Side-chain substitutions in a minibinder against a sensor histidine kinase

The target was a sensor histidine kinase from Actinomycetes, possibly a single domain of the protein.

Target sequence: MLGLLRETGEPSVAAPQRTLSDLDELIADTRSAGTSVRSRSRGSLDTLPAVVSREGYRIVQEGLTNAARHGHGPVTVRVDVSPDGLEIELINAVARSASGGAAAPGGGRGLIGMRERVLLLGGRVTAGVDGEVWRVRVRLPIGADG

Starting minibinder sequence: SRARYYLERFLREGTQRALDEVFDALFELADEAYDSPAADREYVEVYAEVGRAVERNGRYPLPA

Modelled complex:
């Protein structure tokens, strides 16, 4: 695929969606709202296809929102770009008493939509509570032009 | 394991430096976790213990 969408040059058809180039602002906003965030990124975010970068941003945004609502302590965000794909992980501890075994909604709807979008992009996702942590792990392929 | 070693130091010392060392070890462990179920389990377990310590004690020093 020659990626004609990238070459159309139609920036004003709709309001620009956020991408991983906005990751630092997203993290700063989350910190200003009171959530402790530790983050690490590797690789060049500039090389990501637009659709992958937009989905990556959305994944991080939804994970940080979940951490702010259900977690405590720091949330950790890893964003790694490699030749074969974009890897994203969010993890945070969840309050044992706050999540007392209820199948709490809130994050479930966002998670269902995220799984569907990741699958449409040919990626993989695991997400959910594992004991006393909430964790999202995603891999999105970026295709090989080189 | 290094993550367990630094976790125990953080639980004893309660300093930001000790916590930073835990997270450095956790980032290294996360790099292994995709291909090692044992590394992945330890990553999750150590993370959970950090969370419990922060909730219980309030000694997690986020600021400088």
């Amino acid at each position: 695929m020659l990626g004609l969408l990238r070459e159309t040059g139609e920036p004003s058809v709709a309001a620009p969606q956020r991408t991983l180039s906005d990751l630092d602002e997203l993290i700063a906003d989350t910190r200003s709202a009171g959530t402790s965030v530790r983050s690490r990124s590797r690789g060049s975010l500039d090389t990501l296809p637009a659709v992958v970068s937009r989905e990556g941003y959305r994944i991080v945004q939804e994970g940080l929102t979940n951490a702010a609502r259900h977690g405590h302590g720091p949330v950790t965000v890893r964003v790694d770009v490699s030749p074969d794909g974009l890897e994203i992980e969010l993890i945070n501890a969840v309050a044992r008493s706050a999540s007392g075994g209820a199948a709490a909604p809130g994050g479930g709807r966002g998670l269902i939509g995220m799984r569907e979008r990741v699958l449409l992009l040919g990626g993989r996702v695991t997400a959910g509570v594992d004991g006393e942590v909430w964790r999202v792990r995603v891999r999105l392929p970026i295709g090989a032009d080189g | 394991s290094r993550a367990r070693y630094y976790l125990e130091r953080f639980l004893r010392e309660g300093t930001q430096r000790a916590l930073d060392e835990v997270f450095d070890a956790l980032f290294e462990l996360a790099d292994e976790a995709y291909d090692s179920p044992a590394a992945d389990r330890e990553y999750v377990e150590v993370y959970a213990e950090v969370g419990r310590a922060v909730e219980r004690n309030g000694r997690y020093p986020l600021p400088a």

All structures and outcomes described here were computational predictions, and none was confirmed by experiment.

The first step made the substitution R52Y in the binder's third helix, and the modelled interface improved. The arginine had rested against target Glu132 and formed a salt bridge with it. The tyrosine stayed against Glu132, now with a hydrogen bond, while also lying along target Arg96 and hydrogen bonding to the backbone of target Val94. A broad ring with a polar tip probably suited these loops better than a flexible cation close to another arginine. Elsewhere, binder Ala48 met target Glu132, and binder Tyr60 left target Pro74. This variant became the template, the best design so far and the basis for further substitutions.

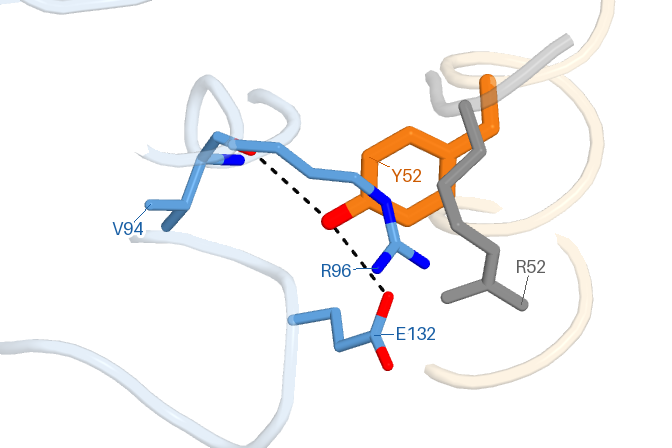
R52Y beside target Val94, Arg96 and Glu132, with the old side chain in gray, the new one in orange and target residues in blue. These views use one predicted model apiece and draw its polar contacts as dashes; the text goes by what most predictions agree on, which may be fewer bonds.

Y43W, also in the third helix, gave a far poorer predicted binder. In the template, Tyr43 lay against Glu89 and Ile91 on a target strand and formed a hydrogen bond to the glutamate. The variant could not be placed on the target with confidence, so its contacts were unknown. The larger indole may have fitted poorly where the phenol had offered both a flat face and a well-placed hydroxyl. The template kept Tyr43.

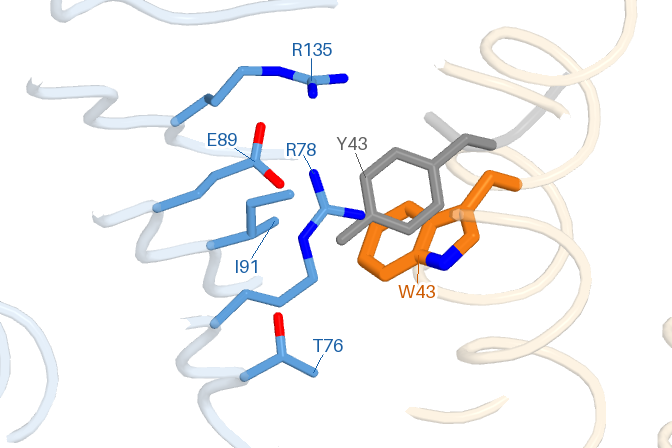
Y43W with target Thr76, Arg78, Glu89, Ile91 and Arg135.

The next step, L19E+Y47I, changed both the second and third helices, and the design ranked better. Binder Leu19 had only grazed target Arg38, whereas glutamate settled against it in a salt bridge, joining binder Asp20 at that positive charge. Binder Tyr47 had hydrogen bonded to the target backbone at Pro74, Thr76 and Ile91, and to the Thr76 side chain. Isoleucine gave up those bonds and the contacts with target Asn92 and Val133, but still touched Thr76 and Ile91. Binder Glu55 also gained a hydrogen bond to target His72, while binder Asp40 lost its salt bridge to target Arg137. The new ion pair, the more compact hydrophobic side chain or both could have accounted for the gain. The two substitutions entered the template together.

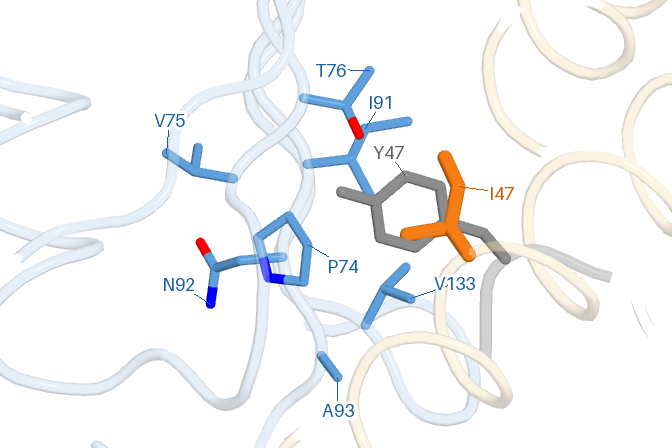
Y47I with target Pro74, Thr76, Ile91, Asn92 and Val133.

With E19D in the second helix, the design was predicted to bind far worse. The glutamate had paired with target Arg38, and no reliable arrangement of the complex emerged with aspartate. The shorter side chain may have fallen short of the arginine, although leucine had been accommodated earlier without any salt bridge. Aspartate also favors helices less than either residue, which may have added to the cost. Glu19 stayed in the template.

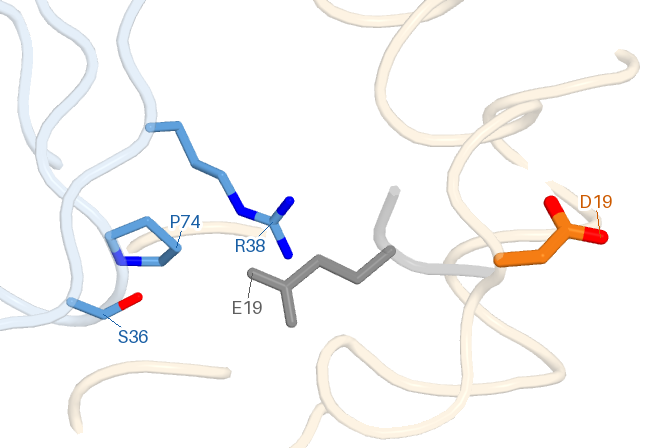
E19D laid onto the template's pose, with target Ser36, Arg38 and Pro74.

F23Y added a hydroxyl to a ring in the second helix and produced a better predicted binder. Phenylalanine and tyrosine both lay against target Arg38 and Pro74, so the local contacts did not explain the difference. Farther away, binder Glu55 acquired a hydrogen bond to the backbone of target Gly73, suggesting a small adjustment in how the binder sat against that loop. F23Y joined R52Y, L19E and Y47I in the template.

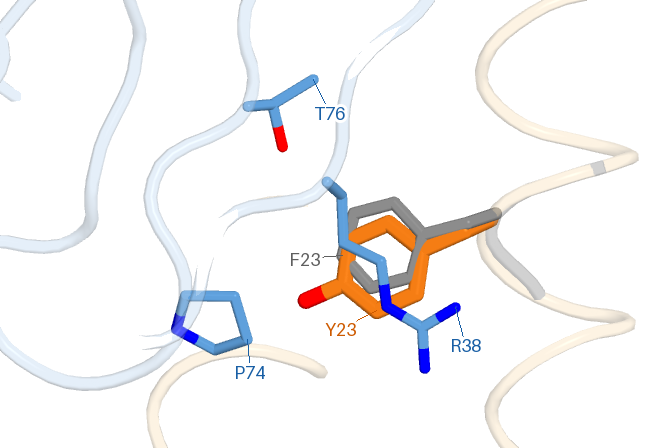
F23Y with target Arg38, Pro74 and Thr76.

After I47R+E55M, both in the third helix, the modelled interface deteriorated sharply. Binder Ile47 had made a hydrophobic contact with target Ile91, and binder Glu55 had hydrogen bonded to target His72 and the Gly73 backbone. The variant's position on the target was uncertain. Arginine would have brought a charge to a nonpolar contact, and methionine could not have reproduced the carboxylate's bonds, but their separate effects were unresolved. Neither was kept.

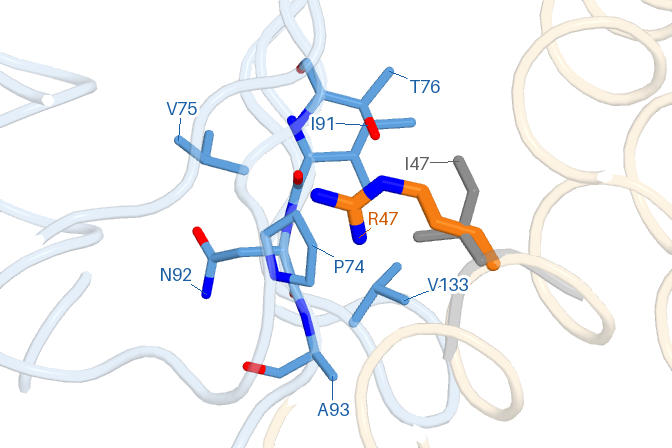
I47R laid onto the template's pose, with target Pro74, Thr76, Ile91 and Val133.

The charge reversal E55K ranked far worse than the template. Where glutamate had engaged target His72 and Gly73, lysine formed a salt bridge with target Glu132, and the binder shifted on the surface. Binder Phe27 lost a backbone hydrogen bond to target Arg40, binder Tyr43 no longer rested on target Glu89, and binder Tyr52 parted from target Ala93. The new ion pair apparently did not make up for losses spread across the interface, and the substitution was dropped.

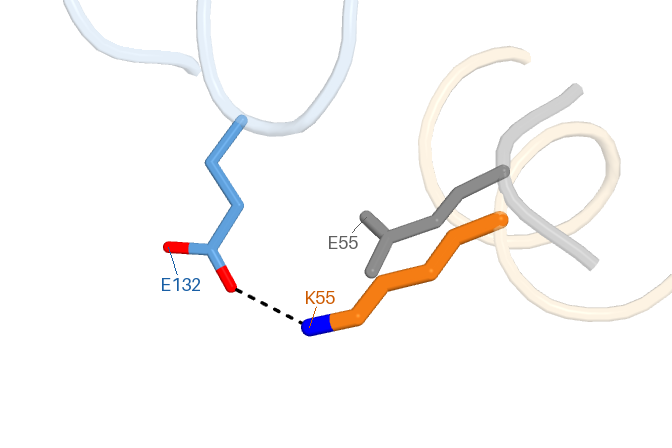
E55K with target Glu132, the old binder laid onto the new pose.

E19K+Y43F was a much poorer predicted binder and left the template unchanged. No dependable model of its complex was obtained. Lysine put a positive charge where binder Glu19 had paired with target Arg38, and phenylalanine lacked the hydroxyl through which binder Tyr43 had bonded to target Glu89. Repulsion and the missing hydrogen bond were both plausible causes, and this step could not distinguish them.

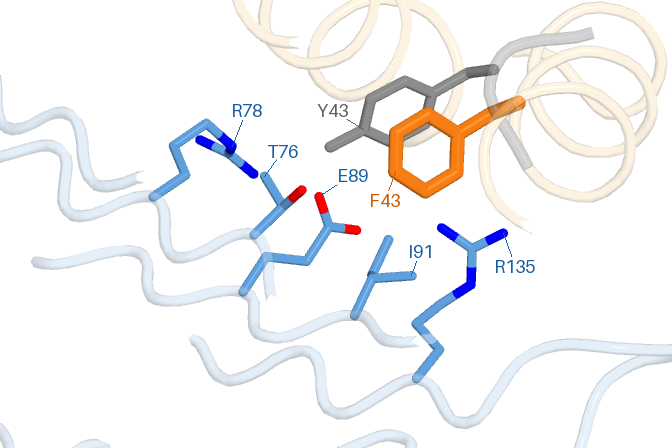
Y43F with target Thr76, Arg78, Glu89, Ile91 and Arg135.

D40Y, near the start of the third helix, caused a large deterioration in the modelled interface. The aspartate had formed a salt bridge with target Arg135 while sitting near the like charge of target Asp130. Tyrosine would have removed both the attraction and the repulsion, and the variant found no convincing placement. The salt bridge may have mattered more than the unfavorable neighbor, or the ring may have been too bulky. The template retained Asp40.

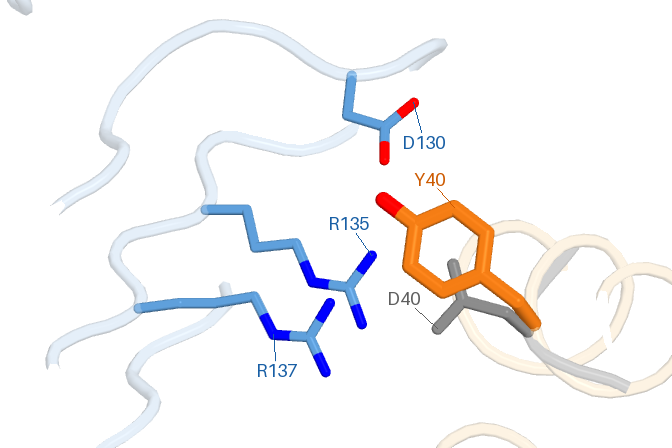
D40Y laid onto the template's pose, with target Asp130, Arg135 and Arg137.

The design carrying E55L was predicted to bind far worse and was set aside. Its docking was too uncertain to assign new contacts. A leucine side chain could not have made the glutamate's hydrogen bonds to target His72 and Gly73. Since a neutral replacement had now fared badly as well as a positive one, the likely common cause was loss of the polar attachment to this loop.

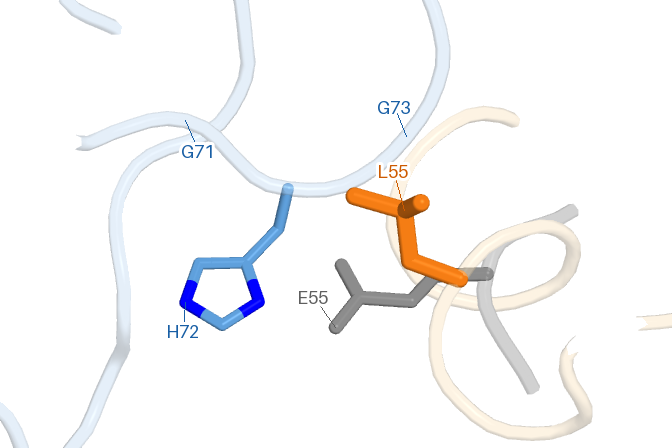
E55L laid onto the template's pose, with target Gly71, His72 and Gly73.

Y43K+A48Y, a pair in the third helix, ranked far worse and yielded no trustworthy pose. Lysine removed the binder ring that had covered target Glu89 and Ile91, and its potential to pair with the glutamate did not rescue the design. Tyrosine added considerable bulk where the small binder Ala48 had already been touching target Glu132. Either change could have disrupted the fit, and neither was carried forward.

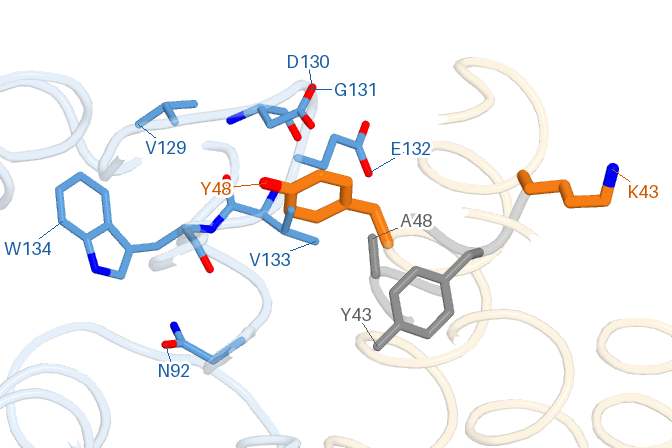
Y43K+A48Y laid onto the template's pose, with target Asn92 and the stretch from Val129 to Trp134.

When V44Y+E55L was introduced into the same helix, the modelled interface deteriorated greatly. Binder Val44 had sat against target Val133, and binder Glu55 against target His72, but the variant's contacts could not be established. Because E55L alone had already caused a large loss, the result said little about tyrosine at binder position 44. The template stood.

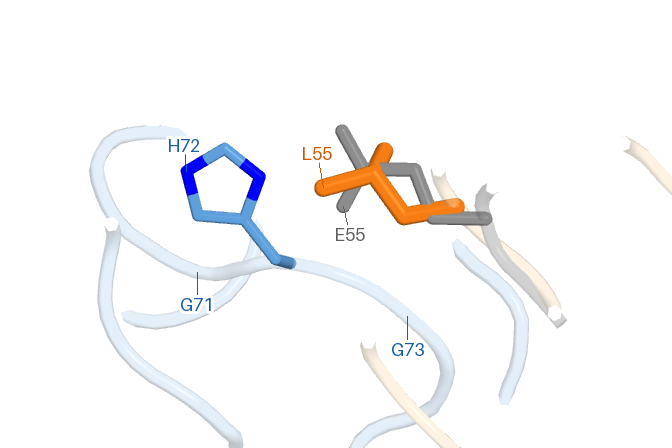
E55L from the paired substitution, laid onto the template's pose with target Gly71, His72 and Gly73.

Y23M in the second helix made a far poorer predicted binder. Methionine remained against target Arg38 but lost the contact that tyrosine had made with target Pro74. Aromatic rings often stack well on proline, and a flexible chain apparently could not span the two target residues as phenylalanine and tyrosine had. The template kept Tyr23.

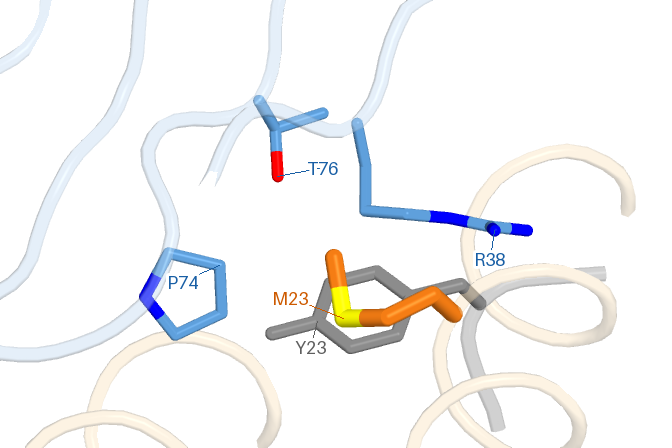
Y23M with target Arg38, Pro74 and Thr76.

Y23V+E55S shortened two side chains, and the design was predicted to bind much worse. The complex had no well-defined arrangement. Valine was probably too short to replace the ring between target Arg38 and Pro74, and serine, though polar, may not have reached target His72 and Gly73. The loss could not be assigned to either substitution alone, and both were discarded.

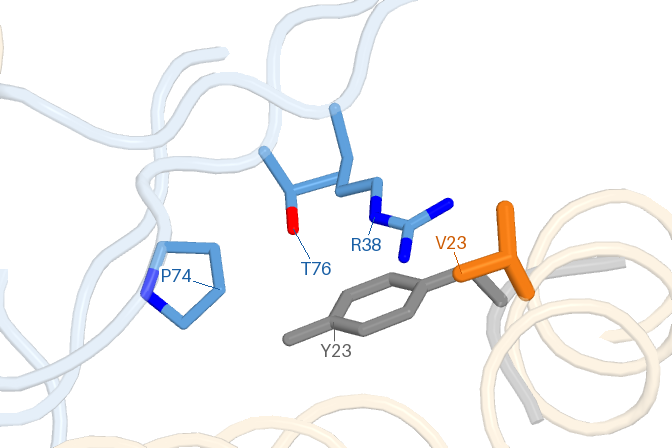
Y23V laid onto the template's pose, with target Arg38, Pro74 and Thr76.

Y52K returned a positive charge to the third helix and ranked worse. In the template, Tyr52 by now touched target His72, Ala93, Val94, Arg96 and Glu132, with hydrogen bonds to the backbones of Val94 and Glu132. Lysine offered only a salt bridge to Glu132, much like the original arginine. Binder Tyr23 gained packing and a hydrogen bond with target Thr76, and binder Val54 met target Gly73, but binder Glu55 lost its bond to that glycine. Broad coverage of the loops again seemed more valuable than an ion pair, and the tyrosine stayed.

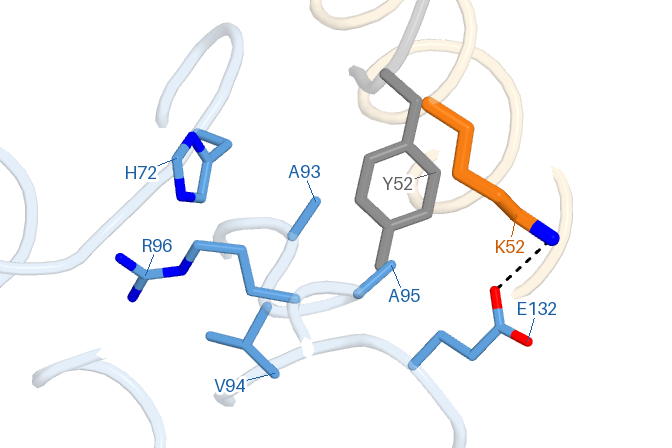
Y52K with target His72, Ala93, Val94, Arg96 and Glu132.

V44L left the modelled interface about as good as before. Valine at this third-helix position had touched target Val133, and leucine additionally reached target Ile91, Asp130 and Arg135. There appeared to be room for a slightly larger aliphatic group, but the added contacts brought no evident benefit. The template kept Val44.

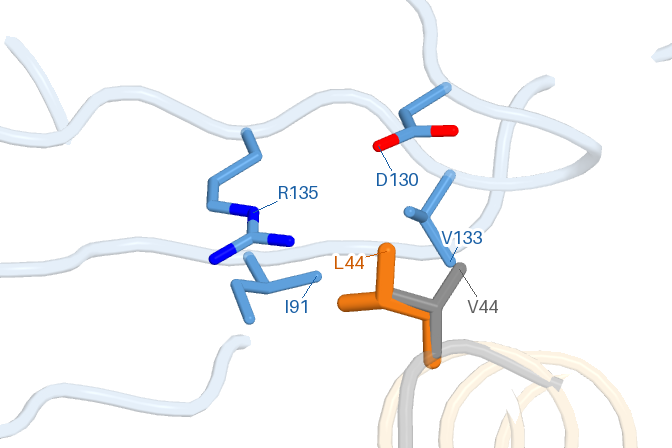
V44L with target Ile91, Asp130, Val133 and Arg135.

With Y23E, the design ranked far worse. The glutamate lay against target Arg38 without forming a salt bridge, and the contact with target Pro74 disappeared, as it had with methionine. Binder Asp40 regained its salt bridge to target Arg137, which did not offset the loss. A complementary charge thus seemed no substitute for the ring, and the template was unchanged.

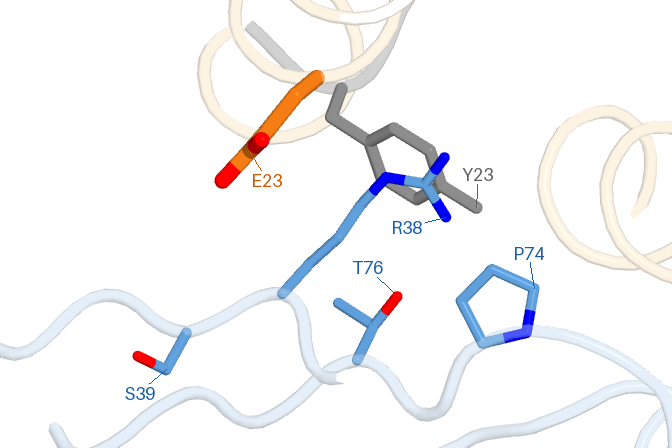
Y23E with target Arg38, Ser39, Pro74 and Thr76.

Y52W exchanged one aromatic residue for another and was predicted to bind about as well as the template. Tryptophan kept contact with target His72, Ala93 and Arg96 but gave up the packing and backbone hydrogen bonds at target Val94 and Glu132. Binder Ile47 reached target Asn92, while binder Asp31 came near the like charge of target Asp80. Taken with the arginine and lysine results, this suggested that an aromatic surface mattered more here than the tyrosine's particular hydrogen bonds. The substitution was not adopted.

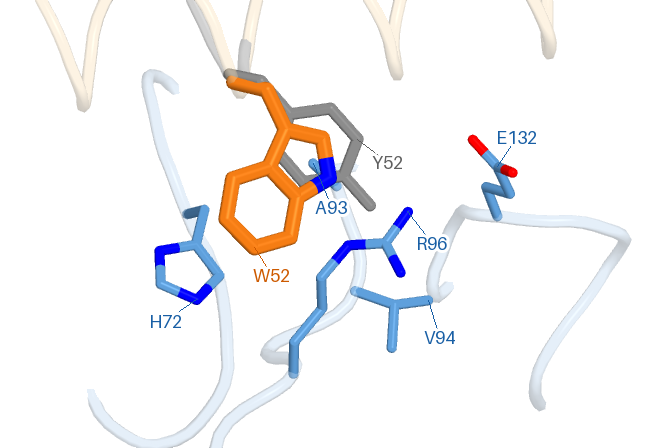
Y52W with target His72, Ala93, Val94, Arg96 and Glu132.

The best design overall was the template carrying L19E+F23Y+Y47I+R52Y. It ranked far better than the starting minibinder, and its interface was predicted with confidence.

Final sequence: SRARYYLERFLREGTQRAEDEVYDALFELADEAYDSPAADREYVEVIAEVGYAVERNGRYPLPA

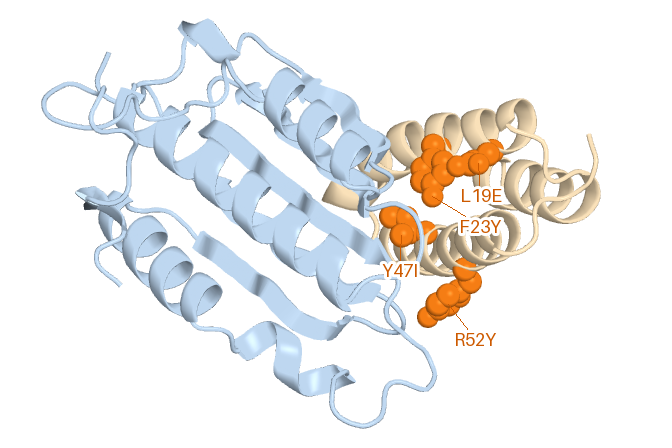
The whole final complex, with the target in pale blue, the binder in pale orange and the side chains that differ from the start as orange spheres.

Against this target, the predictions favored two helices laid over the strands and adjoining loops, with acidic side chains facing the target's arginines. Binder Glu19 and Asp20 paired with target Arg38, binder Asp31 with target Arg40 and Arg42, and binder Asp40 with target Arg135. Of these acids, only Glu19 and Asp40 were tested. Binder Phe27 spread across the strands, binder Tyr34 bonded to target Glu87 and binder Glu49 paired with target Arg96, though these too were never varied.

The predictions also favored aromatic rings at three binder positions: tyrosine at 23 across target Arg38 and Pro74, tyrosine at 43 against target Glu89 and Ile91, and tyrosine or tryptophan at 52 against the loops bearing target His72 and Arg96. Glutamate was preferred at binder position 55, where it bonded to target His72 and Gly73. Valine or leucine served at binder position 44, and isoleucine at 47, although its contribution was never isolated. The changes they disfavored in the binder were a nonaromatic residue at 23, tryptophan at 43, a cation at 52, lysine or leucine at 55, aspartate at 19 and tyrosine at 40.